Our target was a structural protein from Bacillus, or possibly one domain of it. The site consisted mostly of β-strands, one of which offered its backbone for pairing with a 66-residue minibinder. All structures and effects on binding described here were inferred by computation, not observed in experiments.

The target sequence: MVVAIQNHNDYICGPNLIPQRKVEGKWVTIKTNSPNPLNPAEKKYDEFSIKESLGNKKGTYRFKVEVESYDKHGNHVETVGTFYTSEFYIK

The starting binder: QSISFSPPKDGKDSFFLNFRKFGGMIIVNMSDPSDEEAFKEMLSKLSDEEAELAKKAYEILKKLQQ

The binder's second strand ran along the target's first, with binder Ile26, Val28 and Met30 making backbone hydrogen bonds to target Gln6, Ala4 and Val2. On one side, binder Phe22 and Ile27 rested against target Phe83. On the other, the binder's second helix covered target Val2, Ala4 and Tyr45. Each trial began from the best design so far, which we will call the parent.

The first trial made two loop changes, D10E and G23K. Binder Asp10 had only grazed target Lys91, while Gly23 had hydrogen-bonded through its backbone to target Asn9. The result was a large predicted gain, and both changes were kept. Lys23 preserved that bond and added packing against target Val80 and Gly81, whereas Glu10 stayed peripheral. Binder Ser14 also paired with the backbone of target Tyr89. The extra packing and pairing may have helped, though neither change was tested alone.

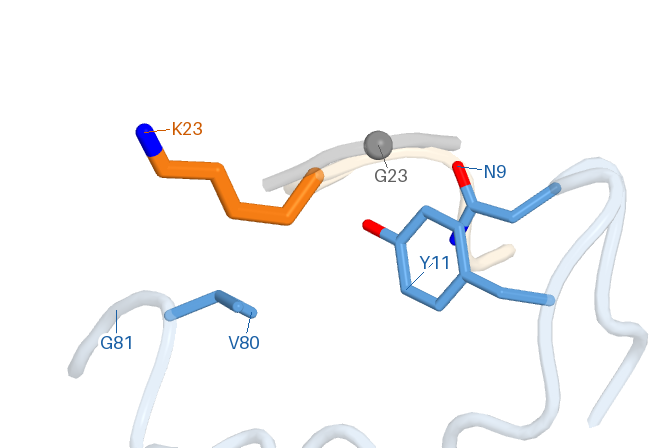
G23K beside target Asn9, Val80 and Gly81, with the old residue in gray, the new one in orange and target residues in blue. These views use one predicted model apiece and draw its polar contacts as dashes; the text counts only contacts that most of the models share.

The second trial, K56F, replaced a lysine in the binder's second helix that lay against target Tyr45. This design ranked lower and was set aside. Phe56 reached target Ala4, Lys43 and Lys44 as well as Tyr45, but binder Ser14 lost its backbone pairing and binder Glu49 lost a hydrogen bond to target Gln6. Accommodating the ring may have cost more elsewhere than it returned locally.

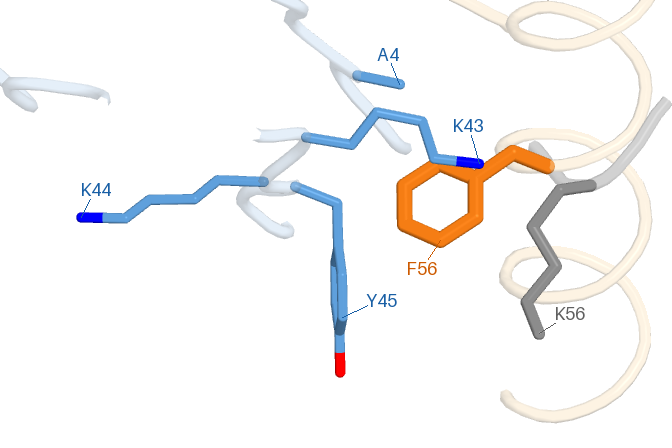
K56F with target Ala4, Lys43, Lys44 and Tyr45.

Next came G24R with L64I. In the binder's loop, Gly24 had paired with the backbone of target His8, and in its second helix Leu64 had touched target Glu47. The pair was expected to reduce affinity sharply, so the parent stayed. The variant could not be placed reliably on the target. Glycine allows backbone shapes that arginine resists, which might matter in this loop, but there were no contacts to check that idea against.

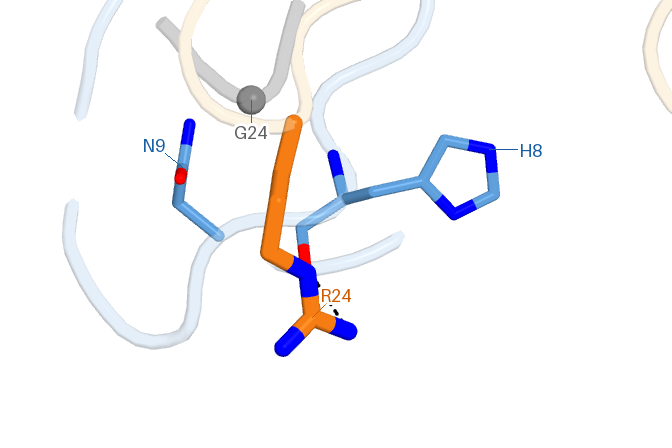
The site of G24R, near target His8 and Asn9.

The fourth trial removed two negative charges through E10Q and E49H. Binder Glu10 had brushed target Lys91, and Glu49, in the second helix, had hydrogen-bonded to target Gln6. Predicted affinity was essentially unchanged, and the parent was retained. Neither new residue held a lasting contact with the target, suggesting that the old interactions contributed little.

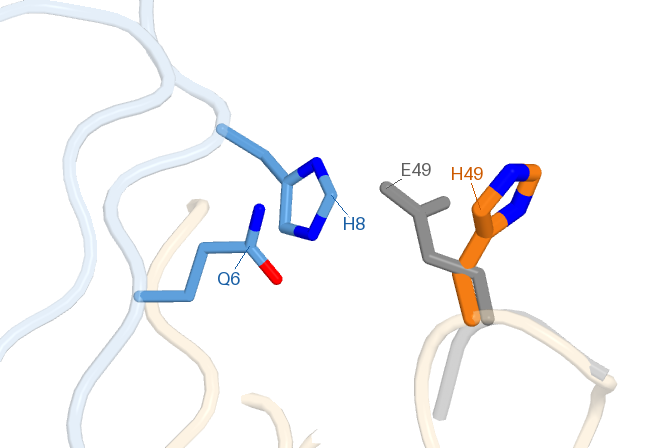
E49H with target Gln6 and His8.

The fifth trial enlarged a residue on each of two binder strands, with F22W and V28F. Phe22 had nestled against target Val67, Gly81, Thr82 and Phe83, and Val28 had paired with target Ala4. A large predicted loss followed, and both changes were dropped. Phe28 kept the pairing and added packing on Ala4, but Trp22 lost Thr82, and neighboring binder Lys23 stopped packing on target Val80 and Gly81. The added bulk may have disturbed a close fit.

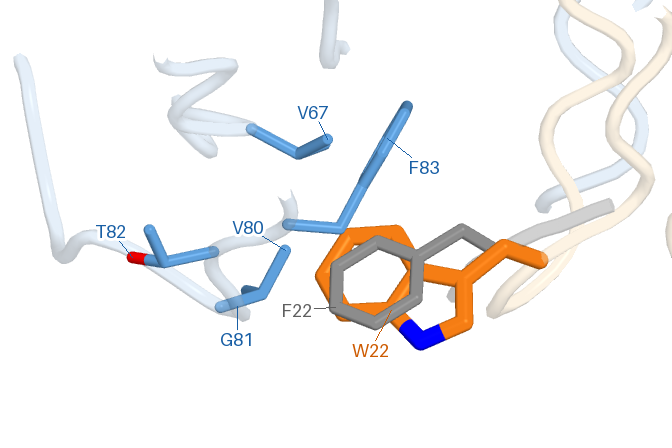
F22W with target Val67 and the stretch from Val80 to Phe83.

In the sixth trial, N29S and S31P altered the binder's second strand and the loop after it. Asn29 had lightly touched target Val2, Val3, Leu17 and Thr85, while Ser31 had sat against target Met1. The design ranked far below the parent and was discarded. No dependable bound arrangement emerged. Proline restricts the backbone and lacks an amide hydrogen, so it might have upset the adjacent strand pairing, though that remained conjecture.

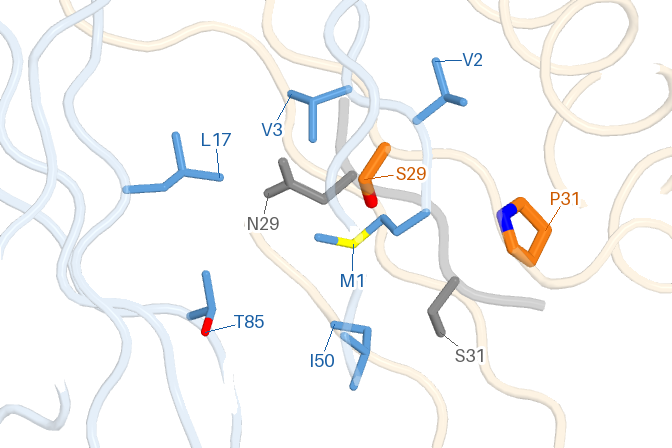
The sites of N29S and S31P, near target Met1, Val2, Val3, Leu17 and Thr85.

The seventh trial combined I26Q and A57V. Binder Ile26 had paired with target Gln6 and leaned on His8, while Ala57, in the second helix, had just reached target Val2, Ala4 and Tyr45. These changes were expected to reduce affinity greatly and were not kept. Gln26 retained the pairing and hydrogen-bonded to His8, and Val57 pressed on Val2. However, binder Leu53 lost contact with target Ile5 and Gln6. Perhaps valine, bulkier and less suited to a helix than alanine, altered how that helix sat.

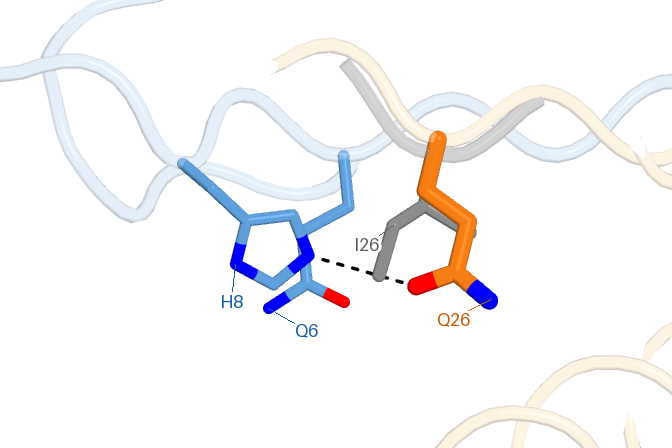
I26Q with target Gln6 and His8.

Then came P7L with I60V. The binder's loop residue Pro7 had rested on target Tyr89, and its helical Ile60 had spanned target Val2, Tyr45 and Glu47. The outcome was a predicted loss, leaving the parent in place. Leu7 found no consistent partner, and the shorter Val60 reached only Vals nearest neighbor among the three, target Val2. Thinner packing at either position could have been responsible.

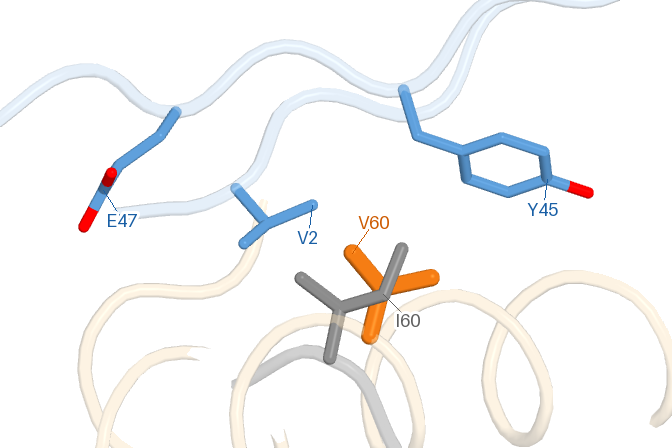
I60V with target Val2, Tyr45 and Glu47.

The ninth trial made R20L in the binder's first strand and I27A in its second. Both old residues had contacted target Phe83, and Ile27 had also met target Pro15. This variant ranked far lower and was dropped. Its position on the target was too uncertain to assign contacts. Trimming isoleucine to alanine plausibly left a hydrophobic gap, although losing the arginine could also have mattered.

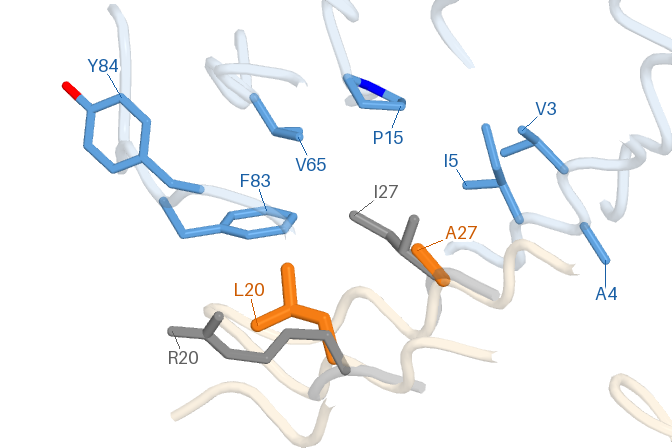
The sites of I27A and R20L, near target Ile5, Pro15, Val65 and Phe83.

The tenth trial was a single change in the binder's second helix, L53F. Leu53 had lain across target Ala4, Ile5, Gln6, Lys43 and Tyr45. The change was expected to enhance affinity, and this design became the parent. Phe53 touched the same residues, while binder Ala57 now settled against Tyr45 and binder Met25 against target Gly14. The broader ring probably filled this patch more fully, outweighing the loss of binder Glu49's hydrogen bond to Gln6.

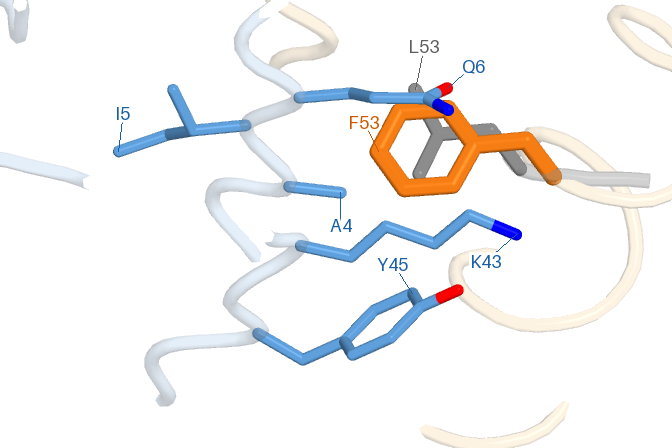
L53F with target Ala4, Ile5, Gln6, Lys43 and Tyr45.

The eleventh trial introduced two acids, with I26D and K56E. Binder Ile26 had paired with target Gln6 and touched His8, and Lys56 had lain along target Tyr45. The design ranked lower, so the parent stood. Asp26 kept the pairing and hydrogen-bonded to His8, while Glu56 added a salt bridge to target Lys43 and a hydrogen bond to Tyr45. Binder Ala57 slipped off Tyr45, but otherwise the contacts did not explain the predicted loss.

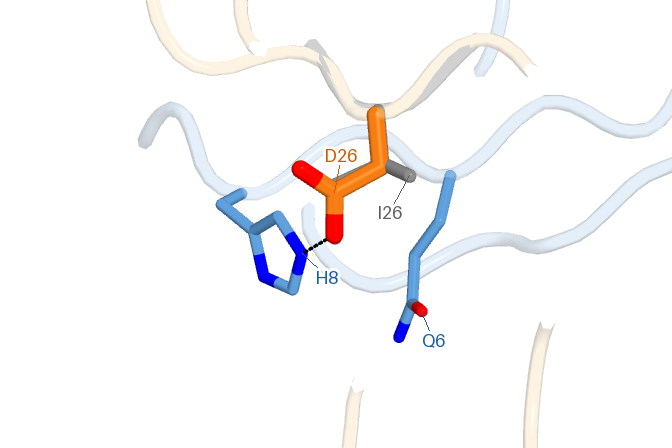
I26D with target Gln6 and His8.

In the twelfth trial, K23F and G24T changed the loop between the binder's strands. Lys23 had bonded to target Asn9 and covered Val80 and Gly81, and Gly24 had paired with target His8. The predicted loss was large, and neither change was retained. The binder shifted: its Thr24 now paired with target Gln6 and its Phe22 with His8, each taking the role of a residue two places further along. Phe23 lodged around target Cys13, Pro15 and Val67. A new ring seeking burial, or the missing glycine, may have favored this different strand alignment.

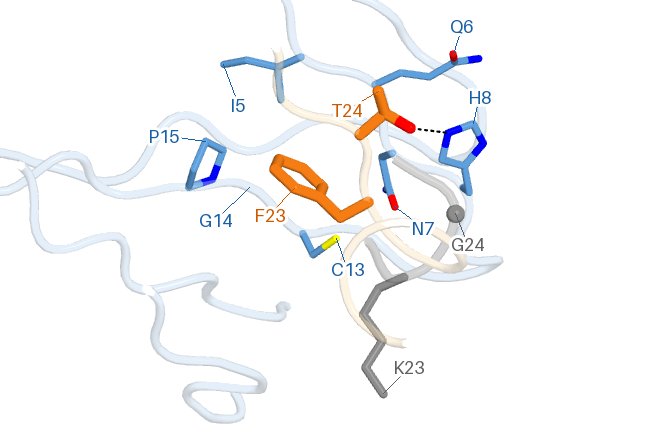
K23F and G24T with target Gln6, His8, Cys13 and Pro15, the old binder overlaid on the new pose.

The thirteenth trial coupled R20H with I26D. Binder Arg20 had rested on target Phe83, and Ile26 had contacted target Gln6 and His8 as before. This brought a predicted gain, and both changes entered the parent. His20 touched target Thr85 as well as Phe83, and Asp26 again added a hydrogen bond to His8. Binder Phe16 also reached target Ile50, and binder Val28 packed against target Ala4. Since I26D had appeared in both a predicted gain and a predicted loss, its partner change probably decided the direction, and its own value remained unknown.

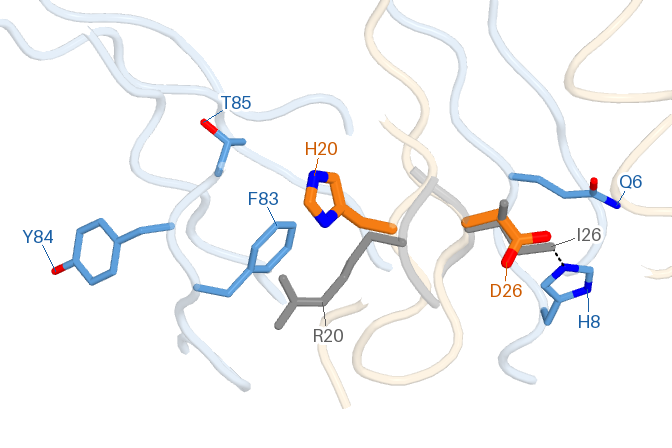
I26D and R20H with target Gln6, His8, Phe83 and Thr85.

The next trial made M25I and S31E. Binder Met25, on the second strand, had stretched over target Asn7, Cys13 and Gly14, while the loop residue Ser31 had skimmed target Met1 and Ile50. The pair was expected to reduce affinity and was set aside. Ile25 traded Gly14 for target Pro15 and Val67, and Glu31 hydrogen-bonded to the backbone of Met1. Further away, binder Asp13 lost its bond to target Lys91, and binder Phe16 left Ile50. Those losses may have outweighed the local additions.

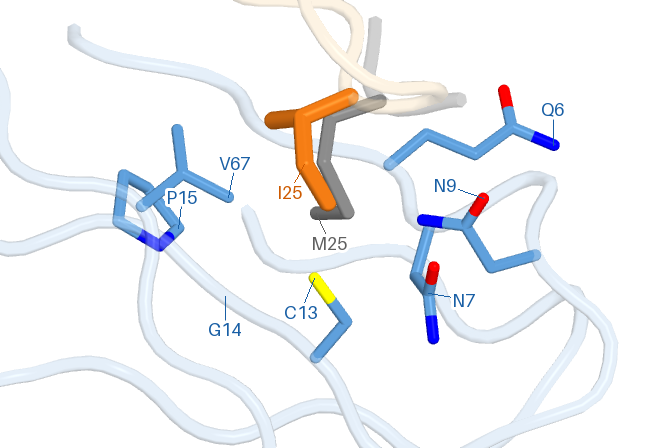
M25I with target Asn7, Cys13, Gly14, Pro15 and Val67.

The fifteenth trial, F22I, replaced the binder ring that had lain against target Val67, Gly81, Thr82 and Phe83. It ranked far lower, and the parent was kept. Ile22 held only Gly81 and Phe83, while binder His20 lost target Thr85 and binder Lys23 lost Gly81. As a lone change, it suggested that phenylalanine both filled this patch and helped position its neighbors.

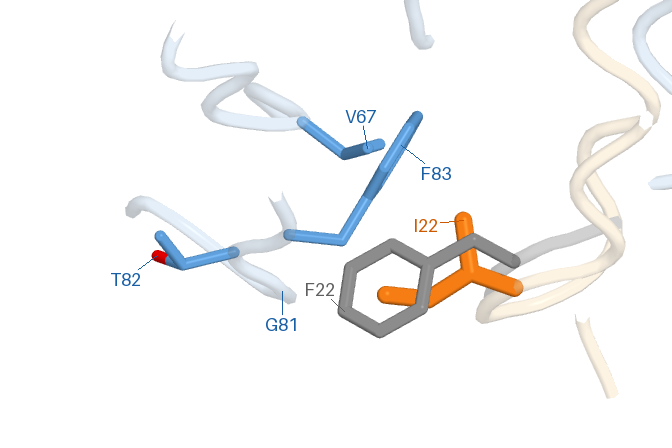
F22I with target Val67, Gly81, Thr82 and Phe83.

The sixteenth trial brought M25I together with I60V. Binder Met25 had covered target Asn7, Cys13 and Gly14, and Ile60 had bridged target Val2, Tyr45 and Glu47. The result was a predicted loss, and the changes were dropped. Ile25 again exchanged Gly14 for Pro15 and Val67, Val60 fell short of Glu47, and binder Ser14 lost its pairing with target Tyr89. Each change had now appeared in two lower-ranked designs, hinting that the longer side chains fitted better, though neither had been isolated.

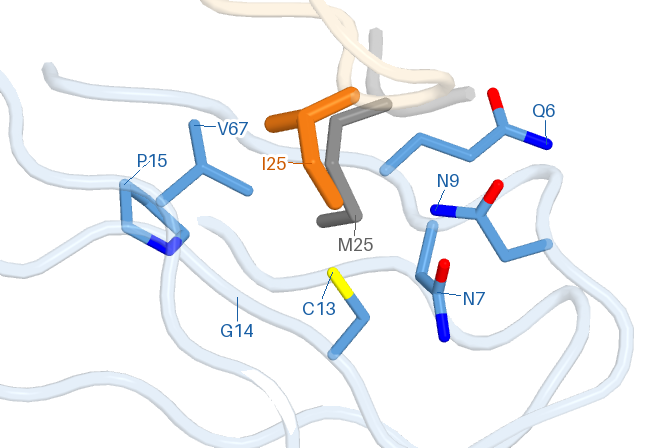
M25I among target Gln6, Asn7, Cys13, Gly14, Pro15 and Val67.

The best design overall came from the thirteenth trial. It carried D10E, R20H, G23K, I26D and L53F, ranked far higher than the start, and had a confidently predicted interface.

Its sequence: QSISFSPPKEGKDSFFLNFHKFKGMDIVNMSDPSDEEAFKEMLSKLSDEEAEFAKKAYEILKKLQQ

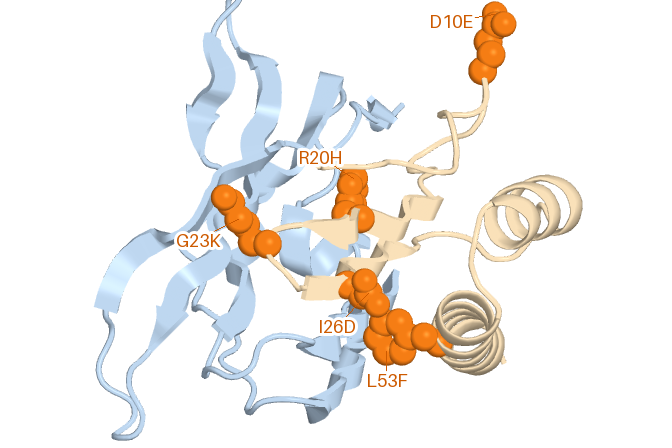
The whole final complex, with the target in pale blue, the binder in pale orange and side chains that differ from the start as orange spheres.

So what did this target want from a binder? The predictions favored a backbone that paired with the target's first strand and the loop after it, joining binder positions 24, 26, 28 and 30 to target His8, Gln6, Ala4 and Val2. A second attachment linked binder Asp13 and Ser14 to target Lys91 and Tyr89.

Among side chains, the clearest preferences were for phenylalanine at binder position 22, beside target Phe83, and at 53, between target Ala4 and Tyr45. Lysine at 56 was favored over phenylalanine. More tentatively, because the changes came in pairs, the predictions favored histidine at 20, lysine at 23, glycine at 24, flexible methionine at 25, small alanine at 57 and hydrophobic isoleucine at 27 and 60. Aspartate at 26 was accommodated as a partner for target His8.

The predictions argued against resizing the binder's Phe22, shortening its hydrophobic interface residues, crowding the loop between its strands or placing proline just after the paired strand. New hydrogen bonds or a salt bridge did not ensure a higher rank. The favored designs added packing while keeping the strands in their original alignment.